Biochemist: The target is a Schistosoma phosphoserine phosphatase, possibly just one domain of it: MFADWSNIKCVCLDVDSTVCEDEGLDEIAGFLGVTDKVKKITEEAMNGELDITKALEARLSIMNLNLKKLTDFLDNHPVRLTPGVENLVNQFKENGVDVYLVSGGLYPLVNRVAKLLNIPEENVYANKLIFNNEGNTDC

The starting binder is a nanobody, numbered sequentially along its chain: QVQLAESGGGLVQPGGSLRLSCSASGGDFDYIEMGWYRQAPGKQRELVASINRKSSGRTNYADSVKGRFTISRDNVEKRVYLEMNNLKPEDTAVYYCNADDLTRQYWGQGTQVTVSS

Computed backbone of the complex, before any changes:
Amino acid sequence: MFADWSNIKCVCLDVDSTVCEDEGLDEIAGFLGVTDKVKKITEEAMNGELDITKALEARLSIMNLNLKKLTDFLDNHPVRLTPGVENLVNQFKENGVDVYLVSGGLYPLVNRVAKLLNIPEENVYANKLIFNNEGNTDC
Amino acid sequence: QVQLAESGGGLVQPGGSLRLSCSASGGDFDYIEMGWYRQAPGKQRELVASINRKSSGRTNYADSVKGRFTISRDNVEKRVYLEMNNLKPEDTAVYYCNADDLTRQYWGQGTQVTVSS
């Protein structure tokens, strides 16, 4: 039985461990020296002991991210695309299929991937941080 | 809110040079990654060059422009420049200034560069 690929209008791709080889929040936790605390919260969410939204909030609280910490991480940790994913995305685009990135991770991490893959920002869905006047997160 | 204004586009002969300029207002320029993208008729917008925020200043170039184009930033005047040398007909496109403040991207209106005899 043949599938008619000409009818596909869009595709949604997950980023962490799918389009990229790494888990973005875990990489930040390693950079900040809080890997064990962050991993424990991730395990609690996977065990059903903590919902996904509260798990994200708890991890962000432990990391105490500010603008400087985030930019330092981004400057020192390049994107590592999963081999072959760039060609796959290009094939979708050449066939008129709109590509979306959907992630539970942080927007700056996902947006870097979108730029490498030439995916427009309106097709990117991720969590955005809000920084106060001193560059600290409010959420 | 970041607002961008480009200038410096025009018509030039093959082998010629142009300098694009983009002024940025609003936001904290020191923490903004700046870049130039271009879009030729019938093609997708593509990255030409980018320059990281003030603390890093790291640049990145598309393979097609390496050695011919240079991006730079003036953090006092809050401007980014693209020096384009040895221009080729395939460089013909609308060039857009881009700013990325870690929460969203901002785009200028674009400036036309045409390389033709």
């Amino acid at each position: 039985m043949f599938a008619d690929w000409s009818n596909i209008k869009c595709v949604c791709l997950d980023v962490d461990s799918t389009v990229c080889e790494d888990e973005g929040l875990d990489e930040i936790a390693g950079f900040l020296g809080v890997t064990d605390k962050v991993k424990k919260i991730t395990e609690e969410a996977m065990n059903g002991e903590l919902d996904i939204t509260k798990a994200l909030e708890a991890r962000l609280s432990i990391m105490n991210l500010n603008l400087k910490k985030l930019t330092d991480f981004l400057d020192n940790h390049p994107v590592r695309l999963t081999p072959g994913v760039e060609n796959l995305v290009n094939q979708f685009k050449e066939n008129g299929v709109d590509v979306y990135l959907v992630s539970g991770g942080l927007y700056p991490l996902v947006n870097r991937v979108a730029k490498l893959l030439n995916i427009p920002e309106e097709n990117v869905y991720a969590n955005k941080l809000i920084f106060n006047n001193e560059g600290n997160t409010d959420c | 809110q970041v607002q961008l204004a480009e200038s410096g586009g025009g018509l030039v002969q093959p082998g010629g040079s142009l300098r694009l300029s983009c002024s940025a207002s609003g936001g904290d320029f020191d923490y903004i990654e700046m870049g130039w993208y271009r879009q030729a008729p019938g093609k997708q917008r593509e990255l030409v060059a980018s320059i990281n925020r003030k603390s890093s200043g790291r640049t990145n170039y598309a393979d097609s422009v390496k050695g011919r184009f240079t991006i730079s930033r003036d953090n006092v005047e809050k401007r980014v420049y693209l020096e384009m040398n040895n221009l080729k007909p395939e460089d013909t496109a609308v060039y857009y200034c881009n700013a990325d403040d870690l929460t969203r991207q901002y785009w200028g209106q674009g400036t036309q560069v045409t390389v033709s005899s």

Where does it sit?

Structural biologist: Mainly against the target's helices around L67 to N76 and Y107 to L116, and near the strand at L129 to F131. All structures and binding effects here are computed estimates, untested by experiment.

Biochemist: What does R53->S + D100->F do to the nanobody?

Structural biologist: The model rates it less likely to bind. R53 in CDR2 and D100 in CDR3 form salt bridges with the target's D75 and K115, respectively. Neither replacement is charged, and no reliable pose emerges.

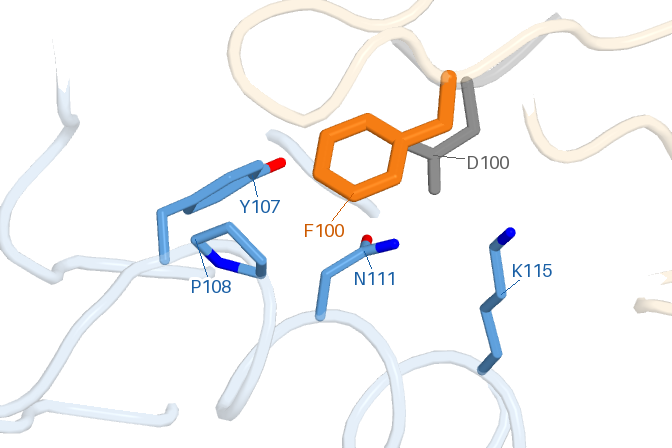
D100->F beside target Y107, P108, N111 and K115, with the old side chain gray, the new one orange and target residues blue. Dashes in these pictures mark polar contacts in a single prediction; some don't hold up in repeat predictions, and the text doesn't count them.

Biochemist: And R104->K, in CDR3?

Structural biologist: Predicted binding becomes less likely. R104 only grazes the target's Y107 and E121, and lysine keeps its charge, so the contacts don't explain this.

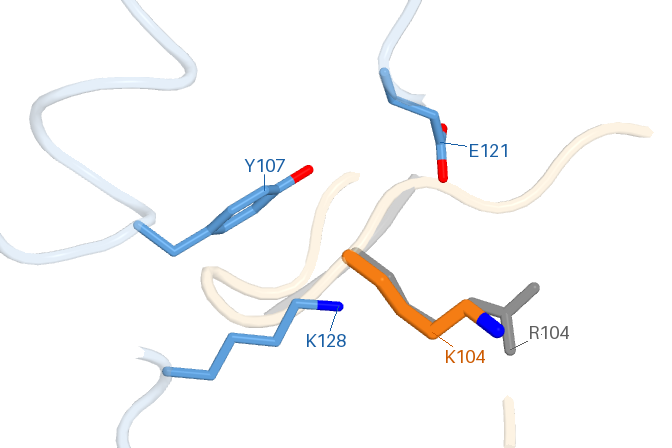
R104->K with target Y107, E121 and K128.

Biochemist: What about Q105->G, next door?

Structural biologist: That candidate is far less likely to bind, by the model. Q105 hydrogen-bonds to the target's N111 and rests against E121. Glycine has no side chain for either job and may also loosen the loop.

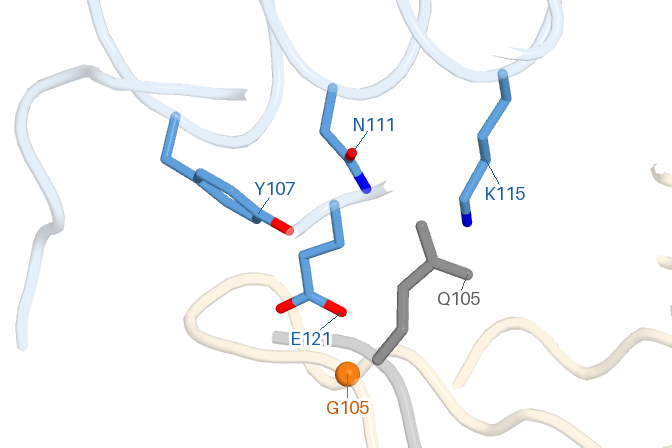
Q105->G with target Y107, N111, K115 and E121.

Biochemist: How does N52->Y + D100->L + T103->S + R104->F fare?

Structural biologist: Its predicted chance of binding drops sharply. The mutations disturb N52's hydrogen bond to the target's D75 and remove D100's salt bridge, while T103's backbone bond to target K128 needs no particular side chain. Without a dependable pose, the blame stays unassigned.

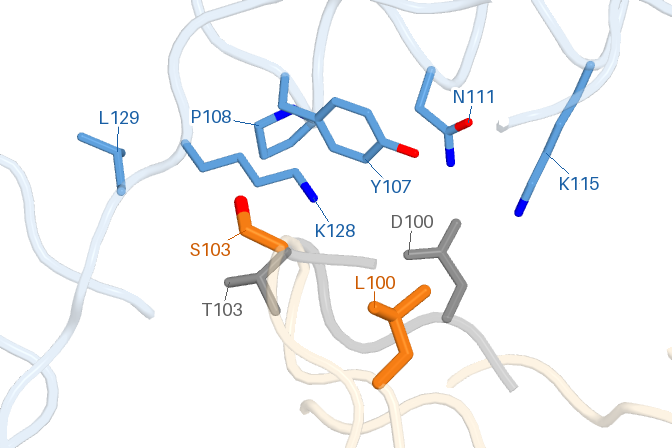
T103->S + D100->L with target Y107, P108, N111, K115, K128 and L129.

Biochemist: And R53->D + S56->L + T103->P + R104->N?

Structural biologist: Binding is much less likely in the model. Aspartate at 53 could repel the target's D75, and proline could distort the backbone that bonds to its K128. S56 and R104 have only marginal contacts to lose.

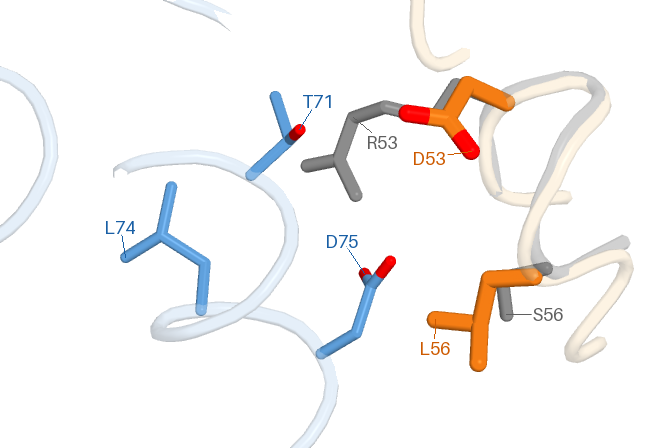
R53->D + S56->L, overlaid on the earlier design's pose, with target T71, L74 and D75.

Biochemist: Suppose the mutation is Q105->Y?

Structural biologist: The model makes that less likely to bind. Tyrosine can hydrogen-bond, but its rigid ring may not fit where glutamine reaches the target's N111.

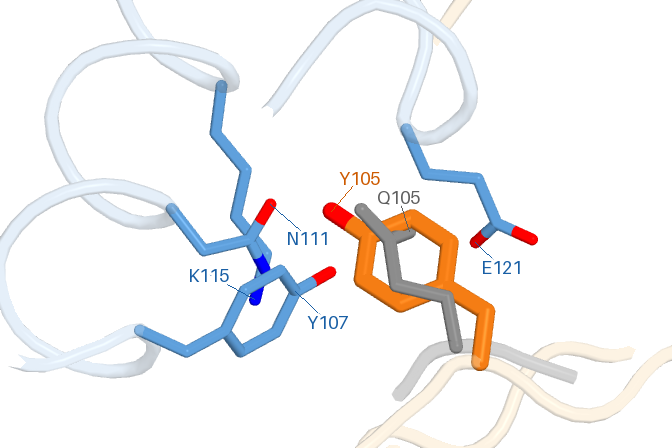
Q105->Y with target Y107, N111, K115 and E121.

Biochemist: What happens with N52->T + D100->F?

Structural biologist: It is predicted to be less likely to bind, so the starting design remains the current lead. Threonine could still bond to the target's D75, but phenylalanine gives up D100's polar links to N111 and K115. The pose is too uncertain to show any compensation.

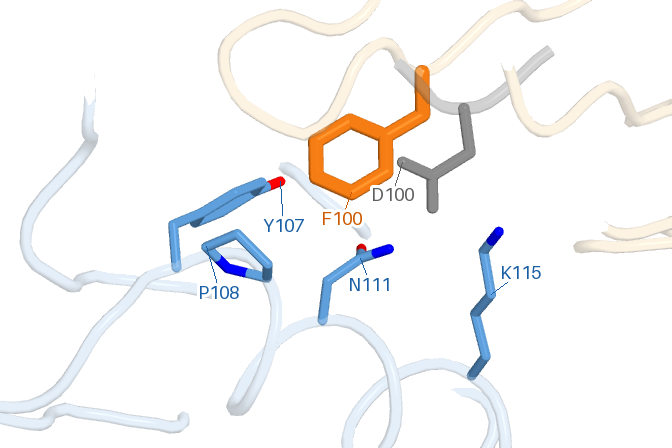
D100->F with target Y107, P108, N111 and K115.

Biochemist: And N52->T + R53->S + D100->F + L102->M?

Structural biologist: This one is more likely to bind, by the model, and becomes the current lead. T52 and S53 both hydrogen-bond to the target's D75, and F100 lies against its Y107, P108 and N111. Where L102 meets only P108, M102 also reaches L67, L70, T71 and L74. The binder's Y31 gains contact with target K68, and T103 bonds to the target's L129 backbone.

Since both earlier pairs with F100 lose, flexible methionine may be what settles CDR3 into this largely hydrophobic patch, but no candidate isolates that mutation.

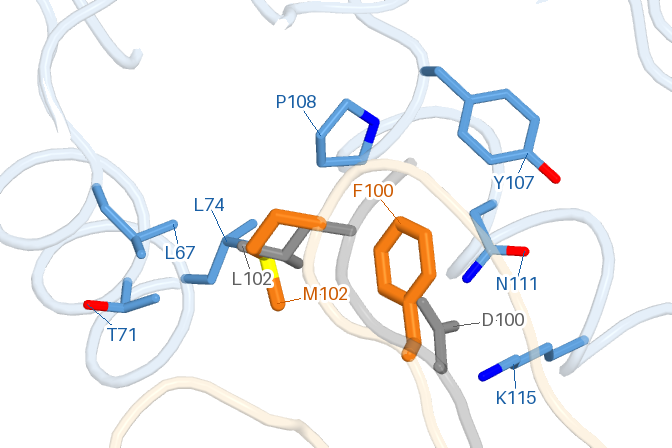
L102->M + D100->F with target L67, T71, L74, Y107, P108, N111 and K115.

Biochemist: From there, S56->G + R104->F?

Structural biologist: The predicted likelihood of binding rises, making this the current lead. Yet G56 gives up serine's contacts with the target's D75, neighboring S55 loses its bond there too, and F104 merely brushes target K128. The contacts don't account for the gain.

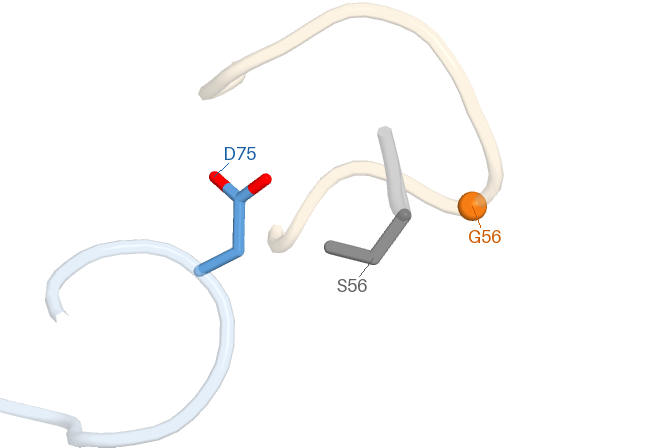
S56->G with target D75.

Biochemist: What about Y31->H + S53->G + T103->I + Q105->L?

Structural biologist: Far less likely to bind, the model says, with no trustworthy pose. Y31 in CDR1 covers the target's L67, K68 and T71, and histidine is smaller. The other mutations remove polar side chains from positions bonding to target D75, L129 and N111. Any of these could matter.

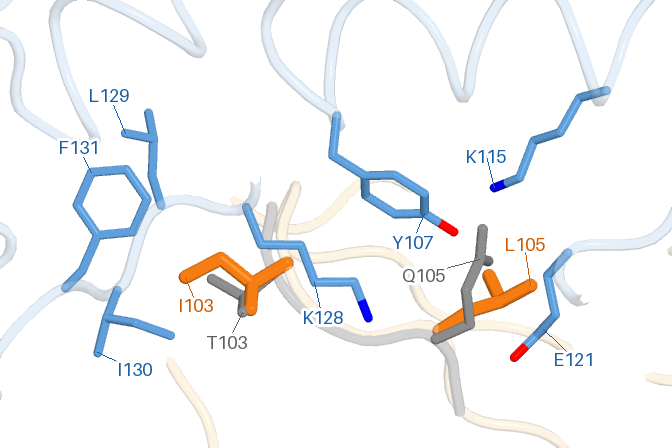
Q105->L + T103->I, overlaid on the earlier design's pose, with target Y107, K115, E121 and K128 to F131.

Biochemist: And T52->K + R58->L + F100->L + D101->S?

Structural biologist: Modeled binding becomes much less likely. Lysine may be too long for T52's place beside the target's D75. Leucine could weaken R58's hold on the D75 backbone and target P78, and offers less surface than F100. D101 hardly meets the target.

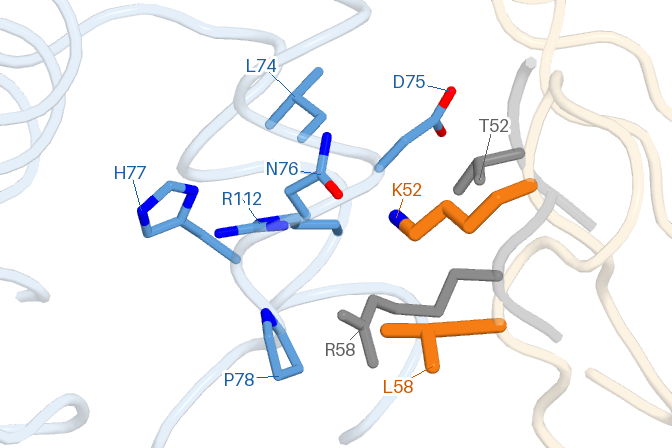
R58->L + T52->K with target L74 to P78 and R112.

Biochemist: How about Q105->D?

Structural biologist: The model finds it more likely to bind, and it becomes the current lead. Aspartate keeps the hydrogen bond to the target's N111 and adds a salt bridge to K115, which apparently outweighs sitting near the like charge of E121. It restores the kind of pairing D100 supplies in the starting design.

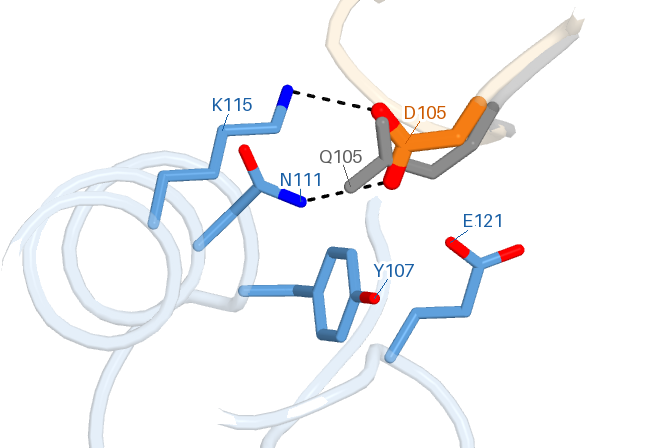
Q105->D with target Y107, N111, K115 and E121.

Biochemist: What does T52->Y + M102->I give?

Structural biologist: A candidate predicted to be far less likely to bind. Y52 leans on the target's L74 and D75 but loses the hydrogen bond. Shorter, branched I102 keeps L67 and P108 while missing L70, T71 and L74. The binder's Q44, K54 and R58 also lose contacts, suggesting a wider shift that either mutation could cause.

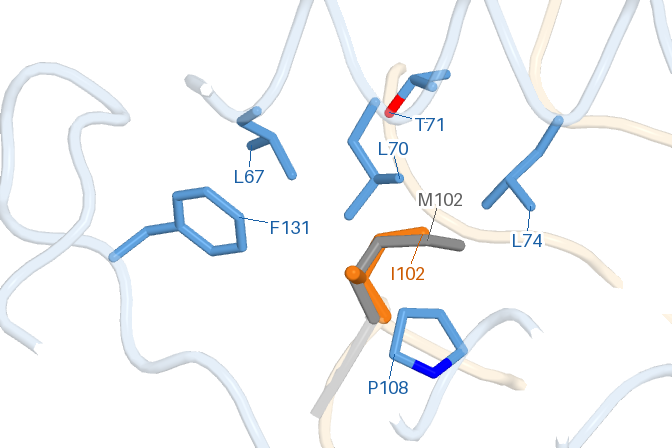
M102->I with target L67, L70, T71, L74, P108 and F131.

Biochemist: And F100->D, the starting residue?

Structural biologist: That makes binding much less likely in the model. Aspartate regains the salt bridge to the target's K115 but abandons the packing on Y107, P108 and N111. New hydrogen bonds appear at binder T103 and D105, while Q44, K54 and R58 shed contacts. With D105 already pairing with K115, the ring seems worth more here than another acid.

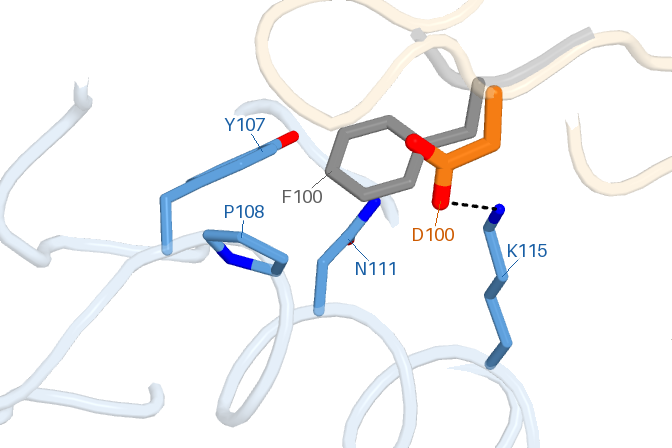
F100->D with target Y107, P108, N111 and K115.

Biochemist: What about T52->Y + N98->W + D101->M + M102->I?

Structural biologist: By the model, it is far less likely to bind. It repeats the unfavorable pair at 52 and 102, and tryptophan replaces N98, a CDR3 residue hydrogen-bonded to the target's K115. With no clear pose, the effects of W98 and M101 can't be separated.

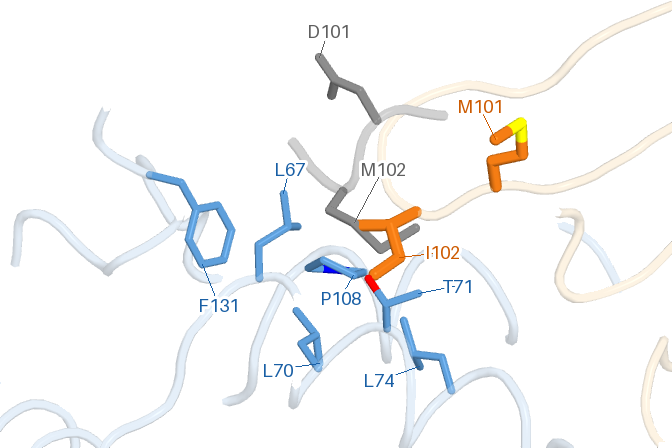
M102->I + D101->M with target L67, L70, T71, L74, P108 and F131.

Biochemist: And Y31->D + T52->R + N98->Y + F100->Q?

Structural biologist: The computed chance of binding falls steeply. Polar side chains replace the packing rings at 31 and 100, while bulky ones replace the compact partners of the target's D75 and K115. Lost packing and crowding are both plausible causes.

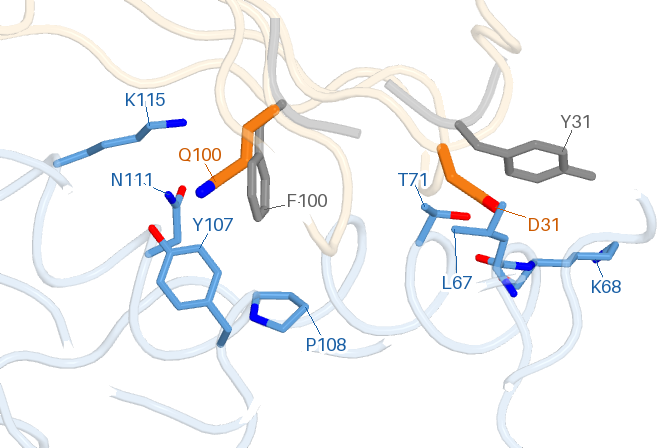
F100->Q + Y31->D, overlaid on the earlier design's pose, with target L67, K68, T71, Y107, P108, N111 and K115.

Biochemist: How does Y31->F + F100->I compare?

Structural biologist: It comes out much less likely to bind, and the model cannot place it confidently. Position 31 loses only a hydroxyl, while 100 trades a flat ring for a branched chain. Hydrophobicity alone may not suffice against the target's Y107 and P108, though the hydroxyl could matter too.

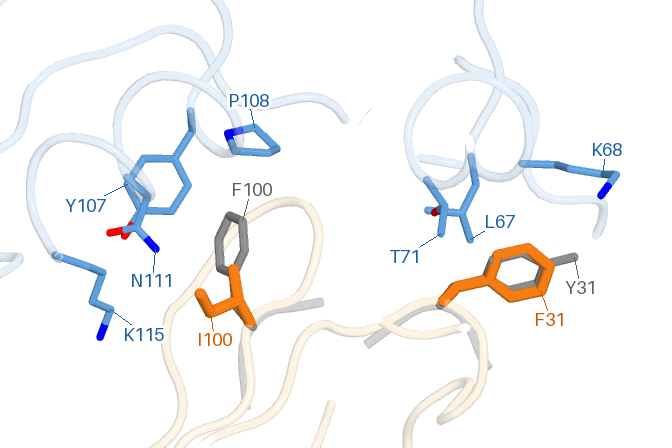
F100->I + Y31->F with target L67, K68, T71, Y107, P108, N111 and K115.

Biochemist: And T103->W?

Structural biologist: The prediction is that it is less likely to bind. Tryptophan keeps the bond to the target's L129 backbone and reaches L67 and F131, and binder S53 gains bonds to target D75. But Q44 loses its bond to the target's N118, K54 leaves D72 and D75, and E33 approaches the like-charged D75. The large ring may tilt the nanobody, costing more than it adds.

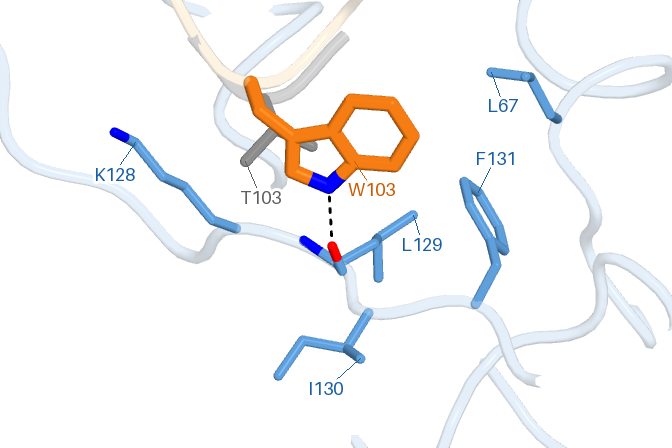
T103->W with target L67 and K128 to F131.

Biochemist: Which design comes out best overall?

Structural biologist: The current lead, carrying N52->T + R53->S + S56->G + D100->F + L102->M + R104->F + Q105->D. It has a confidently modeled interface and is predicted to be far more likely to bind than the start: QVQLAESGGGLVQPGGSLRLSCSASGGDFDYIEMGWYRQAPGKQRELVASITSKSGGRTNYADSVKGRFTISRDNVEKRVYLEMNNLKPEDTAVYYCNAFDMTFDYWGQGTQVTVSS

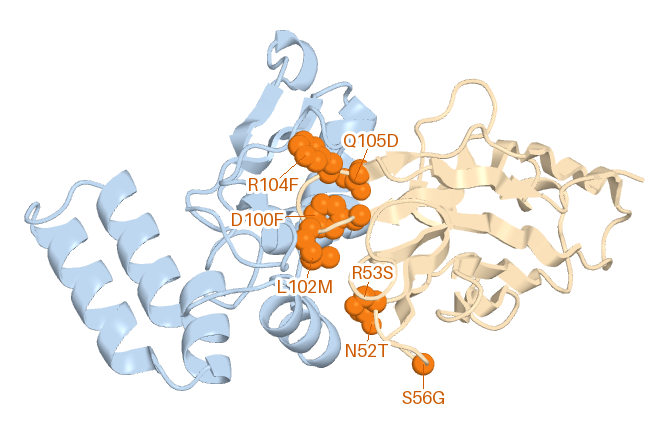
The whole final complex, with the target pale blue, the binder pale orange and side chains that differ from the start as orange spheres.

Biochemist: So what does this target want from a binder?

Structural biologist: The predictions favor a hydrophobic center with polar edges. In CDR3, that means an aromatic ring at 100 against the target's Y107 and P108, and a long, flexible methionine at 102 reaching L67, L70 and L74. A short acid at 105 meets the target's N111 and K115, supported by the binder's N98, while modestly sized T103 lies along the strand.

In CDR2, compact T52 hydrogen-bonds to the target's D75, flanked by the binder's K54 and R58, and CDR1's Y31 covers target L67, K68 and T71.

The predictions argue against aspartate at 100 once this center is in place, glycine or tyrosine at 105, and tryptophan at 103. Bulky residues at 52 or 98 and isoleucine at 100 or 102 also look unfavorable, although that evidence comes only from combined mutations.